Interviewer: The starting design is an 82-residue minibinder against a DUF551 domain-containing protein from Pseudomonadota.

Target: MSHLKDKLPKNWVLIQEEKESIFSNELKRELILGHVLFDKKAVAIARKEGEDDILFFFENQEDQYAEVHLTWNHETNPIWPSTLLFRSFNDWKKTIEDDDSE

Starting design: MRPEEILRRYEELKAEVGNPDNFLLQAFVYFRRFLATDDPSKLRFYRRQIRHAIKQLKEKDPELYEFFREIAEAALEELKKR

Folding the sequences together gives this model.
């Protein structure tokens, strides 16, 4: 059985356990009431190399994964940070692979 | 449909609904930015954001999607030209 590292799409890398809270705390800091992820408990899983795109996992919701483009700013409009929702890891991975093949 | 007509109709339809969905707002904020740049990396990023915002809108609020369907599909076609 391969590690999750071996299942990630090209240019995505695992977030090390000791650095996870940096990203999950930053997400919480950027979210305001009205955002689709507001008040949800997130675990940062992976990041796109050289970018601020993070894959988060949510244990107890139908859309268990979100790809979020972190801004590293306090947001005042609940449409930011930009968020893509996926029901599963494989759904997310397939969209990355499909987009890259264009 | 021309991009400027897509944006004009977006503003007209948005005014009719009052409080539009966050995915609808994201899609057209990014579409406007997509039209305004020639940077290949920004084009790739905006295209991904627009496609998925429209998909999420269709899945989460299909009635609102249907109200915007013509311009949403026109925007998706514009993404293929660049």
């Amino acid at each position: 059985m391969s590690h999750l590292k071996d299942k990630l799409p090209k240019n995505w890398v695992l977030i090390q356990e000791e650095k996870e809270s940096i990203f999950s705390n930053e997400l919480k800091r950027e979210l305001i009431l009205g955002h689709v992820l507001f008040d949800k408990k997130a675990v940062a899983i992976a990041r796109k190399e050289g970018e601020d795109d993070i894959l988060f996992f949510f244990e107890n919701q139908e859309d268990q994964y979100a790809e979020v483009h972190l801004t590293w700013n306090h947001e005042t409009n609940p449409i930011w940070p930009s968020t893509l929702l996926f029901r599963s890891f494989n759904d997310w991975k397939k969209t990355i692979e499909d987009d890259d093949s264009e | 449909m021309r991009p400027e007509e897509i944006l004009r109709r977006y503003e007209e339809l948005k005014a009719e609904v009052g409080n539009p969905d966050n995915f609808l707002l994201q899609a057209f904020v990014y579409f406007r930015r997509f039209l305004a740049t020639d940077d290949p990396s920004k084009l790739r990023f905006y295209r991904r954001q627009i496609r998925h915002a429209i998909k999420q809108l269709k899945e989460k609020d299909p009635e609102l999607y249907e109200f915007f369907r013509e311009i949403a599909e026109a925007a998706l076609e514009e993404l293929k030209k660049r």

How does the binder sit?

Designer: It presents helices 2 and 3. Helix 2 lies against the target loop carrying Ile79, Trp80 and Ser82. Helix 3 crosses the target's strand residues Leu84 and Leu85 and reaches the acidic Glu67 and Asp99. All structures and binding changes here are computed, with no measurement to confirm them. Each design is compared with the reference, the best one so far.

Interviewer: Take histidine 52 to tyrosine, in helix 3, where the histidine rests against the target's Leu84 and Thr95. Does the binder become less sticky?

Designer: Yes, it is predicted to be less sticky. The model gives no reliable placement, so the new contacts are unknown. The larger ring may fit poorly here.

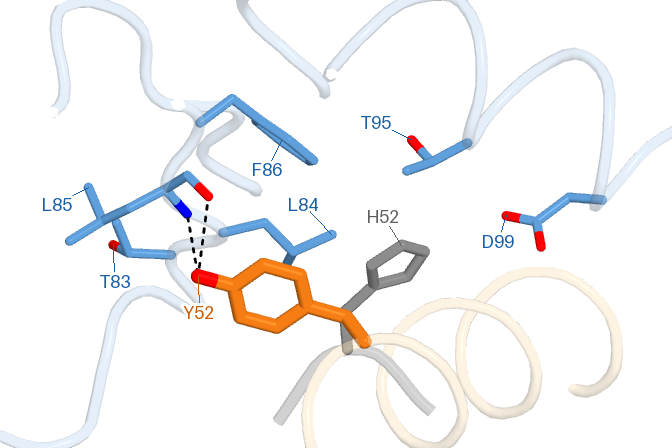
Binder histidine 52 to tyrosine, with the old side chain gray, the new one orange, and target residues including Leu84 and Thr95 blue. Each close-up shows one of several predicted models, with close polar atoms joined by dashes; some don't hold up in repeat predictions, and the text doesn't count them.

Interviewer: In helix 2, Leu25 touches the target's Ile79. Briefly, how does leucine 25 to tyrosine change binding?

Designer: It erodes predicted binding severely, and the complex has no trustworthy geometry. A long aromatic with a polar tip is probably a poor substitute at this small hydrophobic contact.

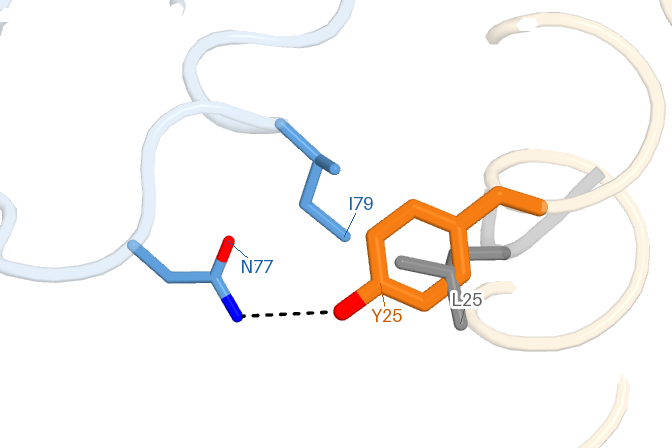
Binder leucine 25 to tyrosine, beside target Asn77 and Ile79.

Interviewer: Lys60 in helix 3 forms a salt bridge with the target's Asp63. Should lysine 60 to glutamine go into affinity maturation?

Designer: No, it is expected to undermine binding. How this design sits is uncertain, but neutral glutamine cannot supply the charge pairing, which may explain the loss.

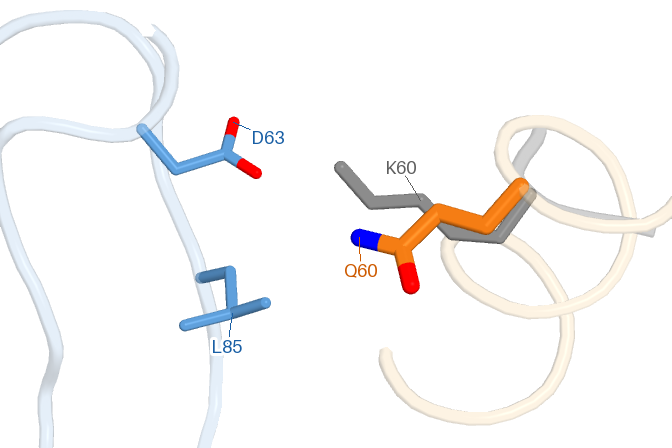
Binder lysine 60 to glutamine, with target Asp63 and Leu85.

Interviewer: Arg48 in helix 3 pairs with the target's Glu67 and Asp99, hydrogen-bonds to its Thr95, and lies against its Leu84 and Ile96. Is arginine 48 to valine favourable or unfavourable?

Designer: Strongly unfavourable in the prediction, with no dependable bound arrangement. Valine is short and uncharged, so it presumably gives up both the salt bridges and the hydrogen bonds.

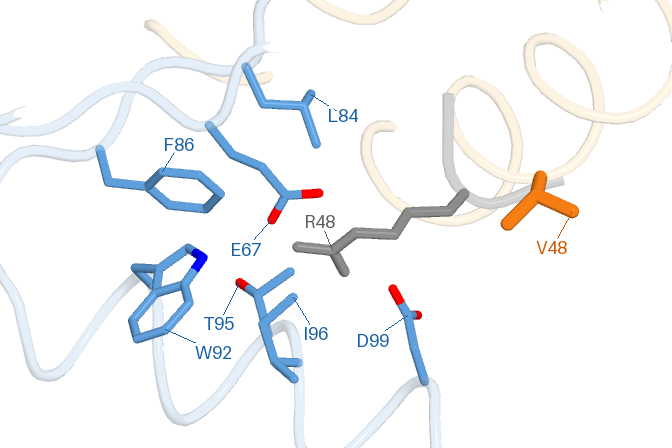
Binder arginine 48 to valine, among target Glu67, Leu84, Thr95, Ile96 and Asp99.

Interviewer: Asn22 in helix 2 hydrogen-bonds to the target backbone at Gly34 and Pro78 and touches its Ile79. Does asparagine 22 to aspartate make the binder less sticky?

Designer: Yes, far less sticky as modelled, and its placement is unresolved. The shapes are similar, but aspartate lacks the amide's hydrogen-bond donor and would probably face backbone carbonyls with a negative charge.

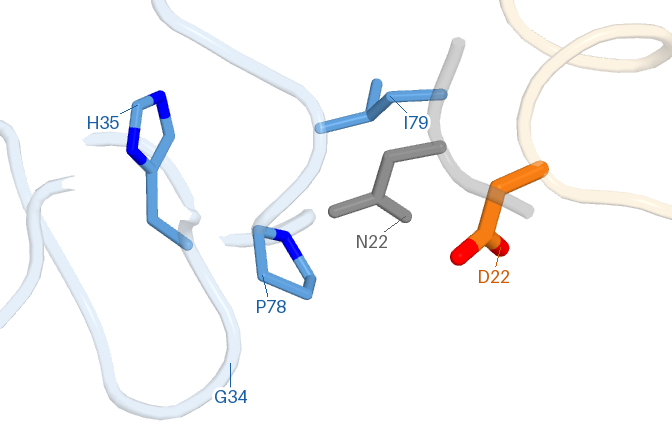
Binder asparagine 22 to aspartate, near target Gly34, Pro78 and Ile79.

Interviewer: Arg51 in helix 3 makes salt bridges with the target's Asp99 and Glu102. What does arginine 51 to phenylalanine do to binding?

Designer: It sharply erodes computed binding. There is no reliable structure to inspect, but a nonpolar ring is unlikely to suit an acidic patch as a positive charge does.

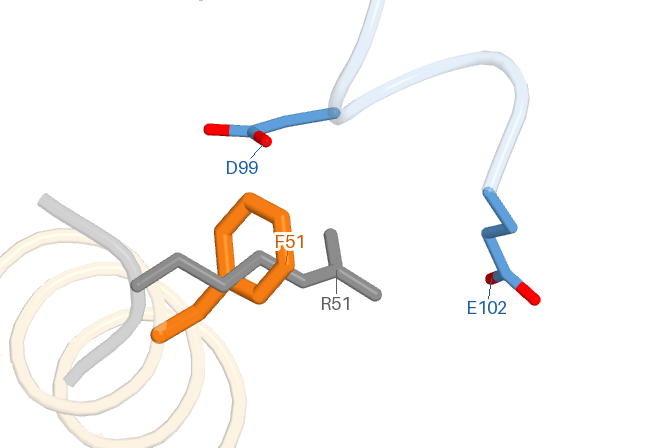
Binder arginine 51 to phenylalanine, with target Asp99 and Glu102.

Interviewer: Return to binder Arg48, with its links to the target's Glu67, Thr95 and Asp99. Does arginine 48 to lysine belong in affinity maturation?

Designer: No, the prediction is weaker binding. Lysine keeps the bridge to target Glu67 and touches Leu84 and Asp99, but loses the Asp99 bridge, the Thr95 hydrogen bonds and the Ile96 contact. Charge seems to do part of the job, with arginine's broad guanidinium group doing the rest.

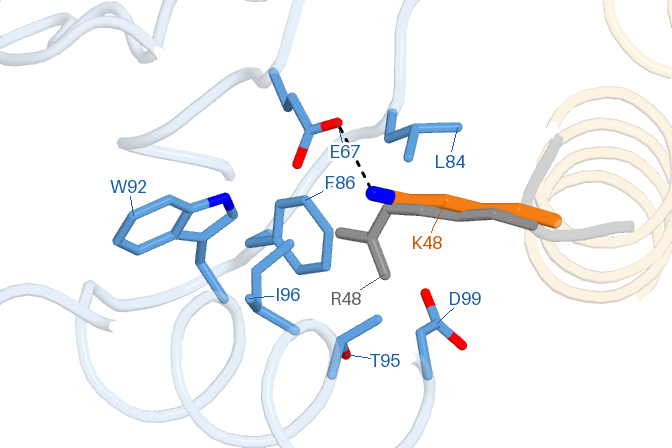
Binder arginine 48 to lysine, among target Glu67, Leu84, Thr95 and Asp99.

Interviewer: Phe23 in helix 2 leans on the target's Leu85. Is phenylalanine 23 to arginine favourable or unfavourable?

Designer: Neither; it looks neutral in the prediction, so the starting design stays the reference. Arginine finds no lasting partner. Elsewhere, binder His52 gains a hydrogen bond to target Asp99, while binder Lys60 comes near the like-charged target Arg87. These shifts may cancel, or the ring may contribute little.

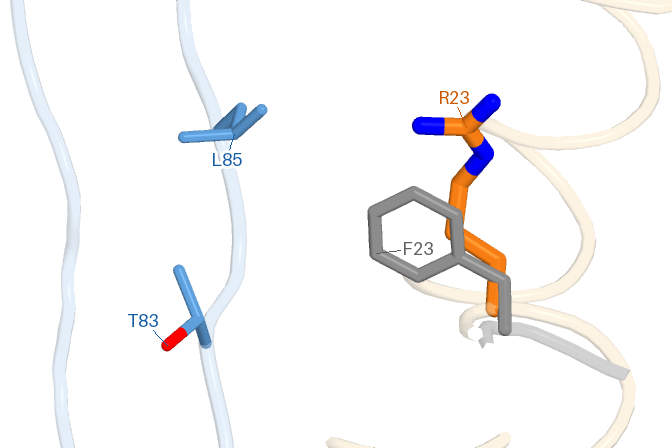
Binder phenylalanine 23 to arginine, near target Thr83 and Leu85.

Interviewer: Gln26 in helix 2 hydrogen-bonds to the backbone of the target's Ile79. With glutamine 26 to leucine, does the binder become less sticky?

Designer: No, it is predicted to become much stickier, and this design is now the reference. Leucine nestles against the target's Ile79, Trp80 and Ser82. Covering that largely hydrophobic stretch of loop apparently outweighs the lost hydrogen bond.

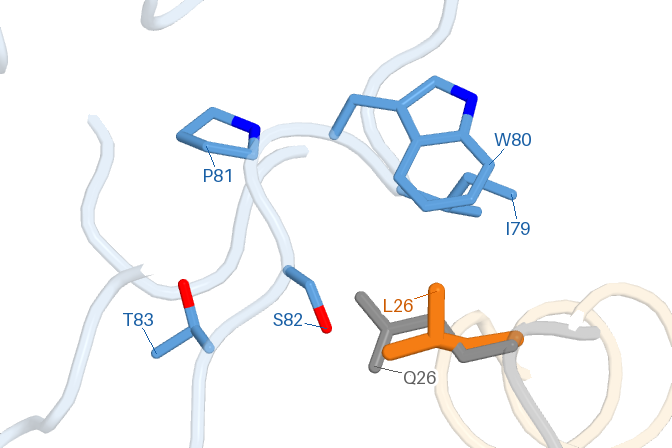
Binder glutamine 26 to leucine, with target Ile79, Trp80 and Ser82.

Interviewer: In that reference, Arg47 of helix 3 forms a salt bridge with the target's Glu102. How does arginine 47 to histidine change binding?

Designer: It greatly erodes modelled binding and leaves the binder's position in doubt. Histidine is shorter and mostly neutral, so it probably cannot sustain the bridge.

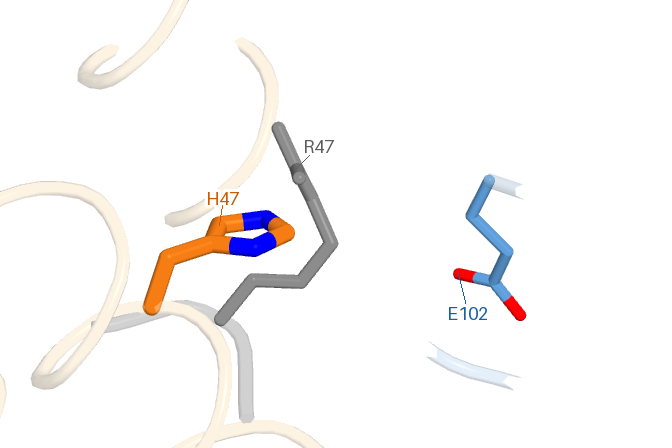
Binder arginine 47 to histidine, with target Glu102.

Interviewer: Arg33 in helix 2 lies against the target's Trp80. Should arginine 33 to isoleucine go forward?

Designer: No, it is expected to undermine binding badly. Isoleucine makes no persistent target contact. Binder Leu26 also loses target Ile79, and binder Arg48 loses target Leu84. Arginine's reach, and perhaps its charge's attraction to the aromatic ring, seem more useful here than hydrophobicity.

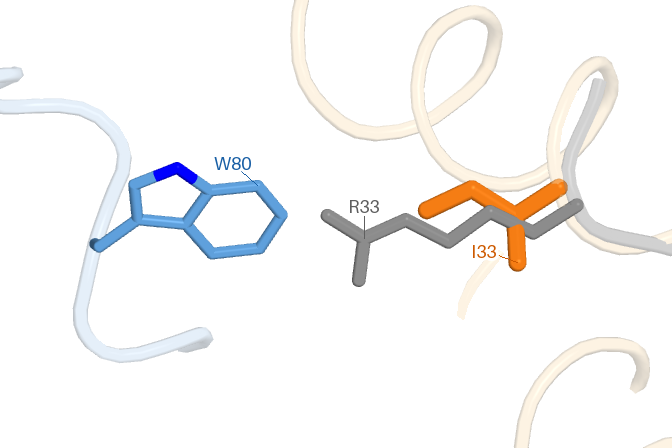
Binder arginine 33 to isoleucine, with target Trp80.

Interviewer: One helical turn away, binder Val29 also touches the target's Trp80. Is valine 29 to isoleucine favourable or unfavourable?

Designer: Unfavourable, as computed. Isoleucine still meets Trp80, but binder Leu25 loses contact with target Ile79. The extra carbon may nudge neighbouring surfaces apart.

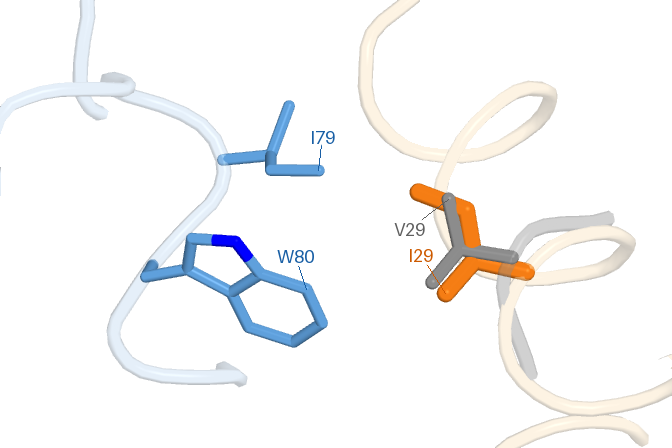
Binder valine 29 to isoleucine, beside target Ile79 and Trp80.

Interviewer: With Leu26 in place, binder His52 touches the target's Leu84 and Phe86. Does histidine 52 to tyrosine make this reference less sticky?

Designer: Yes, much less sticky by prediction. Tyrosine keeps target Leu84 and hydrogen-bonds to the Leu85 backbone, but leaves Phe86. Binder Asn22, Arg33 and Lys60 lose their links to target Gly34, Trp80 and Asp63, respectively. Accommodating the bigger ring may shift the whole binder.

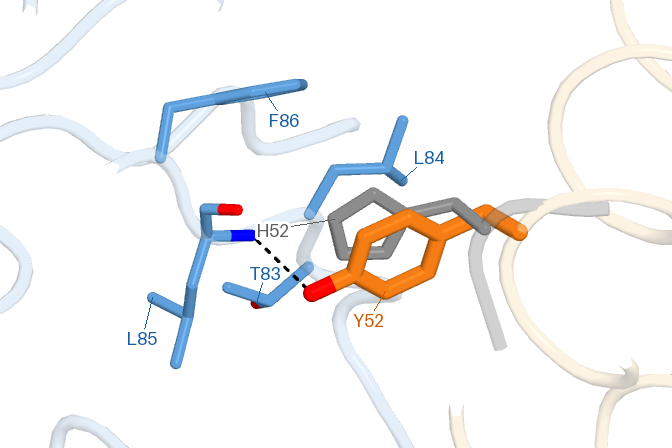
Binder histidine 52 to tyrosine, near target Leu84, Leu85 and Phe86.

Interviewer: Gln56 in helix 3 only grazes the target's Leu85 in the reference. How does glutamine 56 to asparagine change binding?

Designer: It boosts predicted binding and joins Leu26 in the new reference. Asparagine sits against target Leu85 and hydrogen-bonds to its backbone. Binder Gln49 gains contact with target Leu84, although binder Arg48 loses its packing against Leu84 and Asp99. The shorter amide probably matches the distance to the strand better.

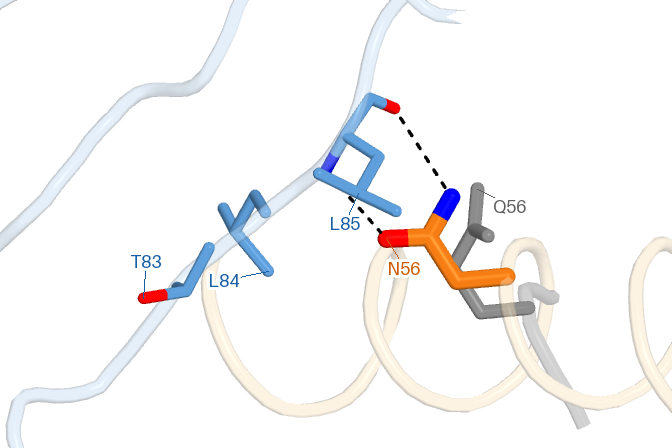
Binder glutamine 56 to asparagine, with target Thr83, Leu84 and Leu85.

Interviewer: Phe45 in helix 3 rests on the target's His69. Is phenylalanine 45 to threonine a replacement to take into affinity maturation?

Designer: No, it weakens computed binding. Threonine has no stable contact with the target. Binder Arg48 regains packing against target Asp99, and binder His52 trades target Thr95 for Phe86 and a Leu85 backbone bond. Those adjustments apparently cannot repay the lost contact between rings.

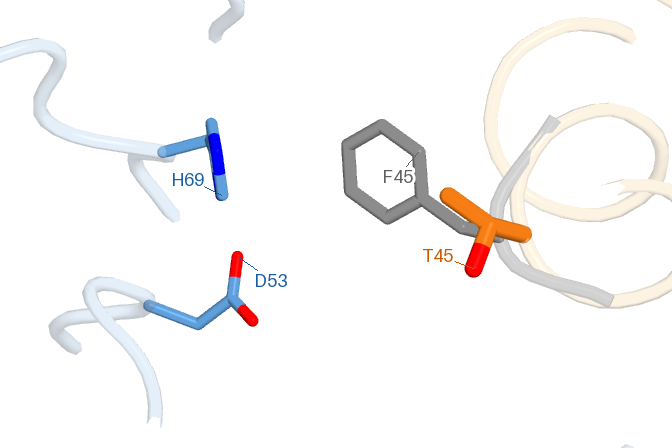
Binder phenylalanine 45 to threonine, near target Asp53 and His69.

Interviewer: Binder Leu26 now lies against the target's Trp80 and Ser82. Would you call leucine 26 to histidine favourable or unfavourable?

Designer: Unfavourable in the model. Histidine touches target Ser82 and Thr83 and hydrogen-bonds to the Thr83 backbone, but loses Trp80. As with glutamine, a backbone bond seems worth less here than nonpolar contact with the tryptophan.

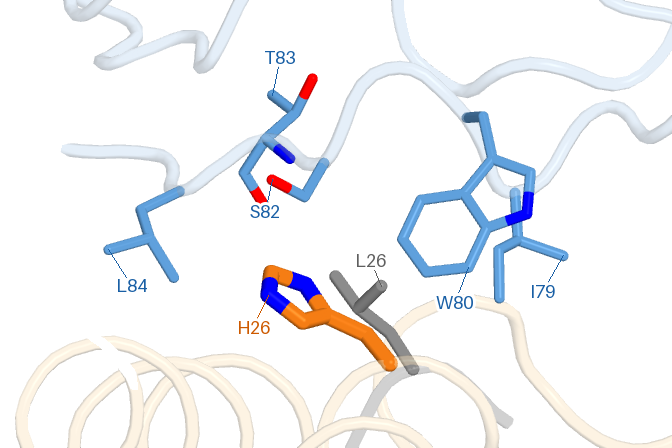
Binder leucine 26 to histidine, with target Trp80, Ser82 and Thr83.

Interviewer: Lys55 in helix 3 has no consistent target contact. With lysine 55 to arginine, is the binder less sticky?

Designer: No, it is expected to be stickier, and the replacement is carried into the reference. Arginine hydrogen-bonds to the backbone of target Leu85 and lies against Phe86. Since the charge is unchanged, the gain probably comes from its longer reach and flat, hydrogen-bonding tip.

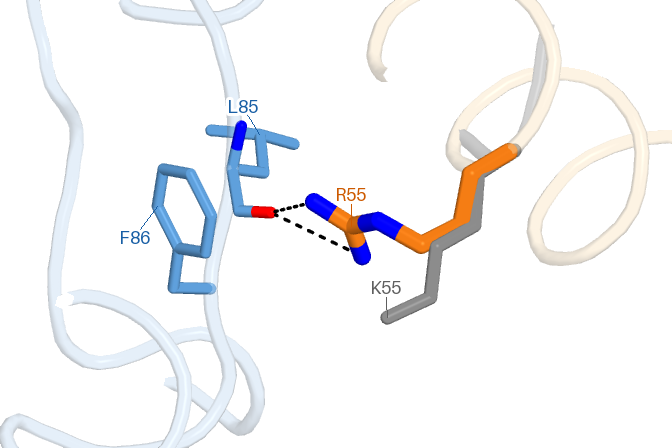
Binder lysine 55 to arginine, beside target Leu85 and Phe86.

Interviewer: Binder Leu25 still touches the target's Ile79. How does leucine 25 to phenylalanine affect binding?

Designer: It erodes predicted binding, so leucine stays. Phenylalanine also touches Ile79, so the contacts do not explain the drop. Taken with tyrosine, it suggests that aromatic bulk fits poorly here even without a hydroxyl.

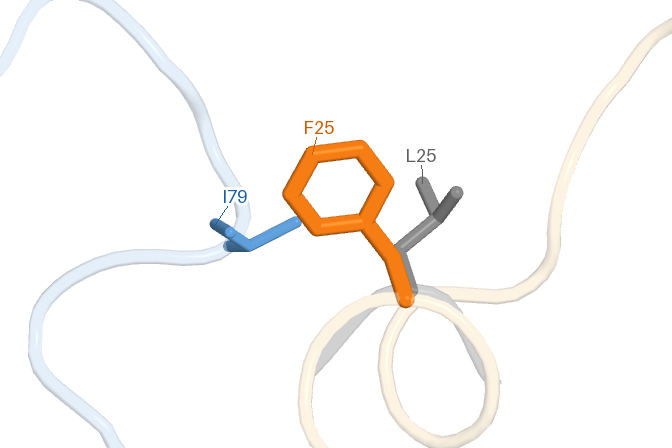
Binder leucine 25 to phenylalanine, beside target Ile79.

Interviewer: Which design ranks best overall?

Designer: The one combining glutamine 26 to leucine, glutamine 56 to asparagine and lysine 55 to arginine. It is predicted to bind far better than the start, and its interface is modelled with confidence.

Its sequence is: MRPEEILRRYEELKAEVGNPDNFLLLAFVYFRRFLATDDPSKLRFYRRQIRHAIRNLKEKDPELYEFFREIAEAALEELKKR

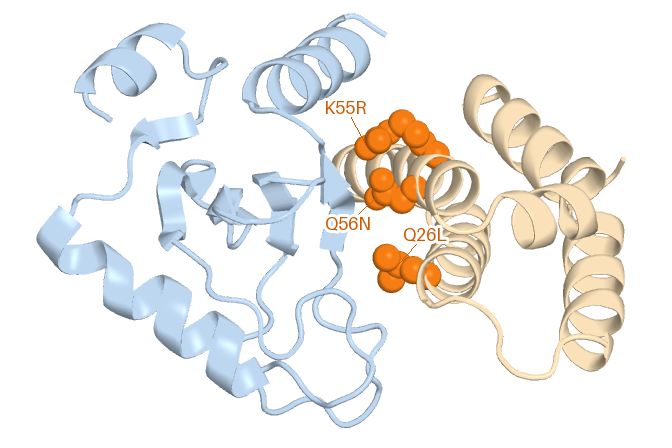
The whole final complex, with the target pale blue, the binder pale orange, and the side chains that differ from the start as orange spheres.

Interviewer: What does this target want from a binder?

Designer: On binder helix 2, the predictions favour closely sized aliphatic side chains, Leu25, Leu26 and Val29, over the target's Ile79 and Trp80. These are flanked by a hydrogen-bond donor, Asn22, and the long Arg33. Binder Tyr30 and, from helix 3, Gln49 hydrogen-bond to target Ser82, though no replacement tests them. Binder position 23 tolerates arginine.

On helix 3, they favour positive charges facing the target's acids: arginines at 47, 48 and 51 toward the region of Glu67, Asp99 and Glu102, and lysine at 60 toward Asp63. They also favour binder Arg55 and Asn56 bonding to the target's Leu85 backbone, a compact histidine at 52, and phenylalanine at 45 against target His69.

They argue against large aromatics at binder positions 25 and 52, extra bulk at 29, an acid at 22, polar residues at 26, short side chains at 33 and 45, and removing the charges that form salt bridges.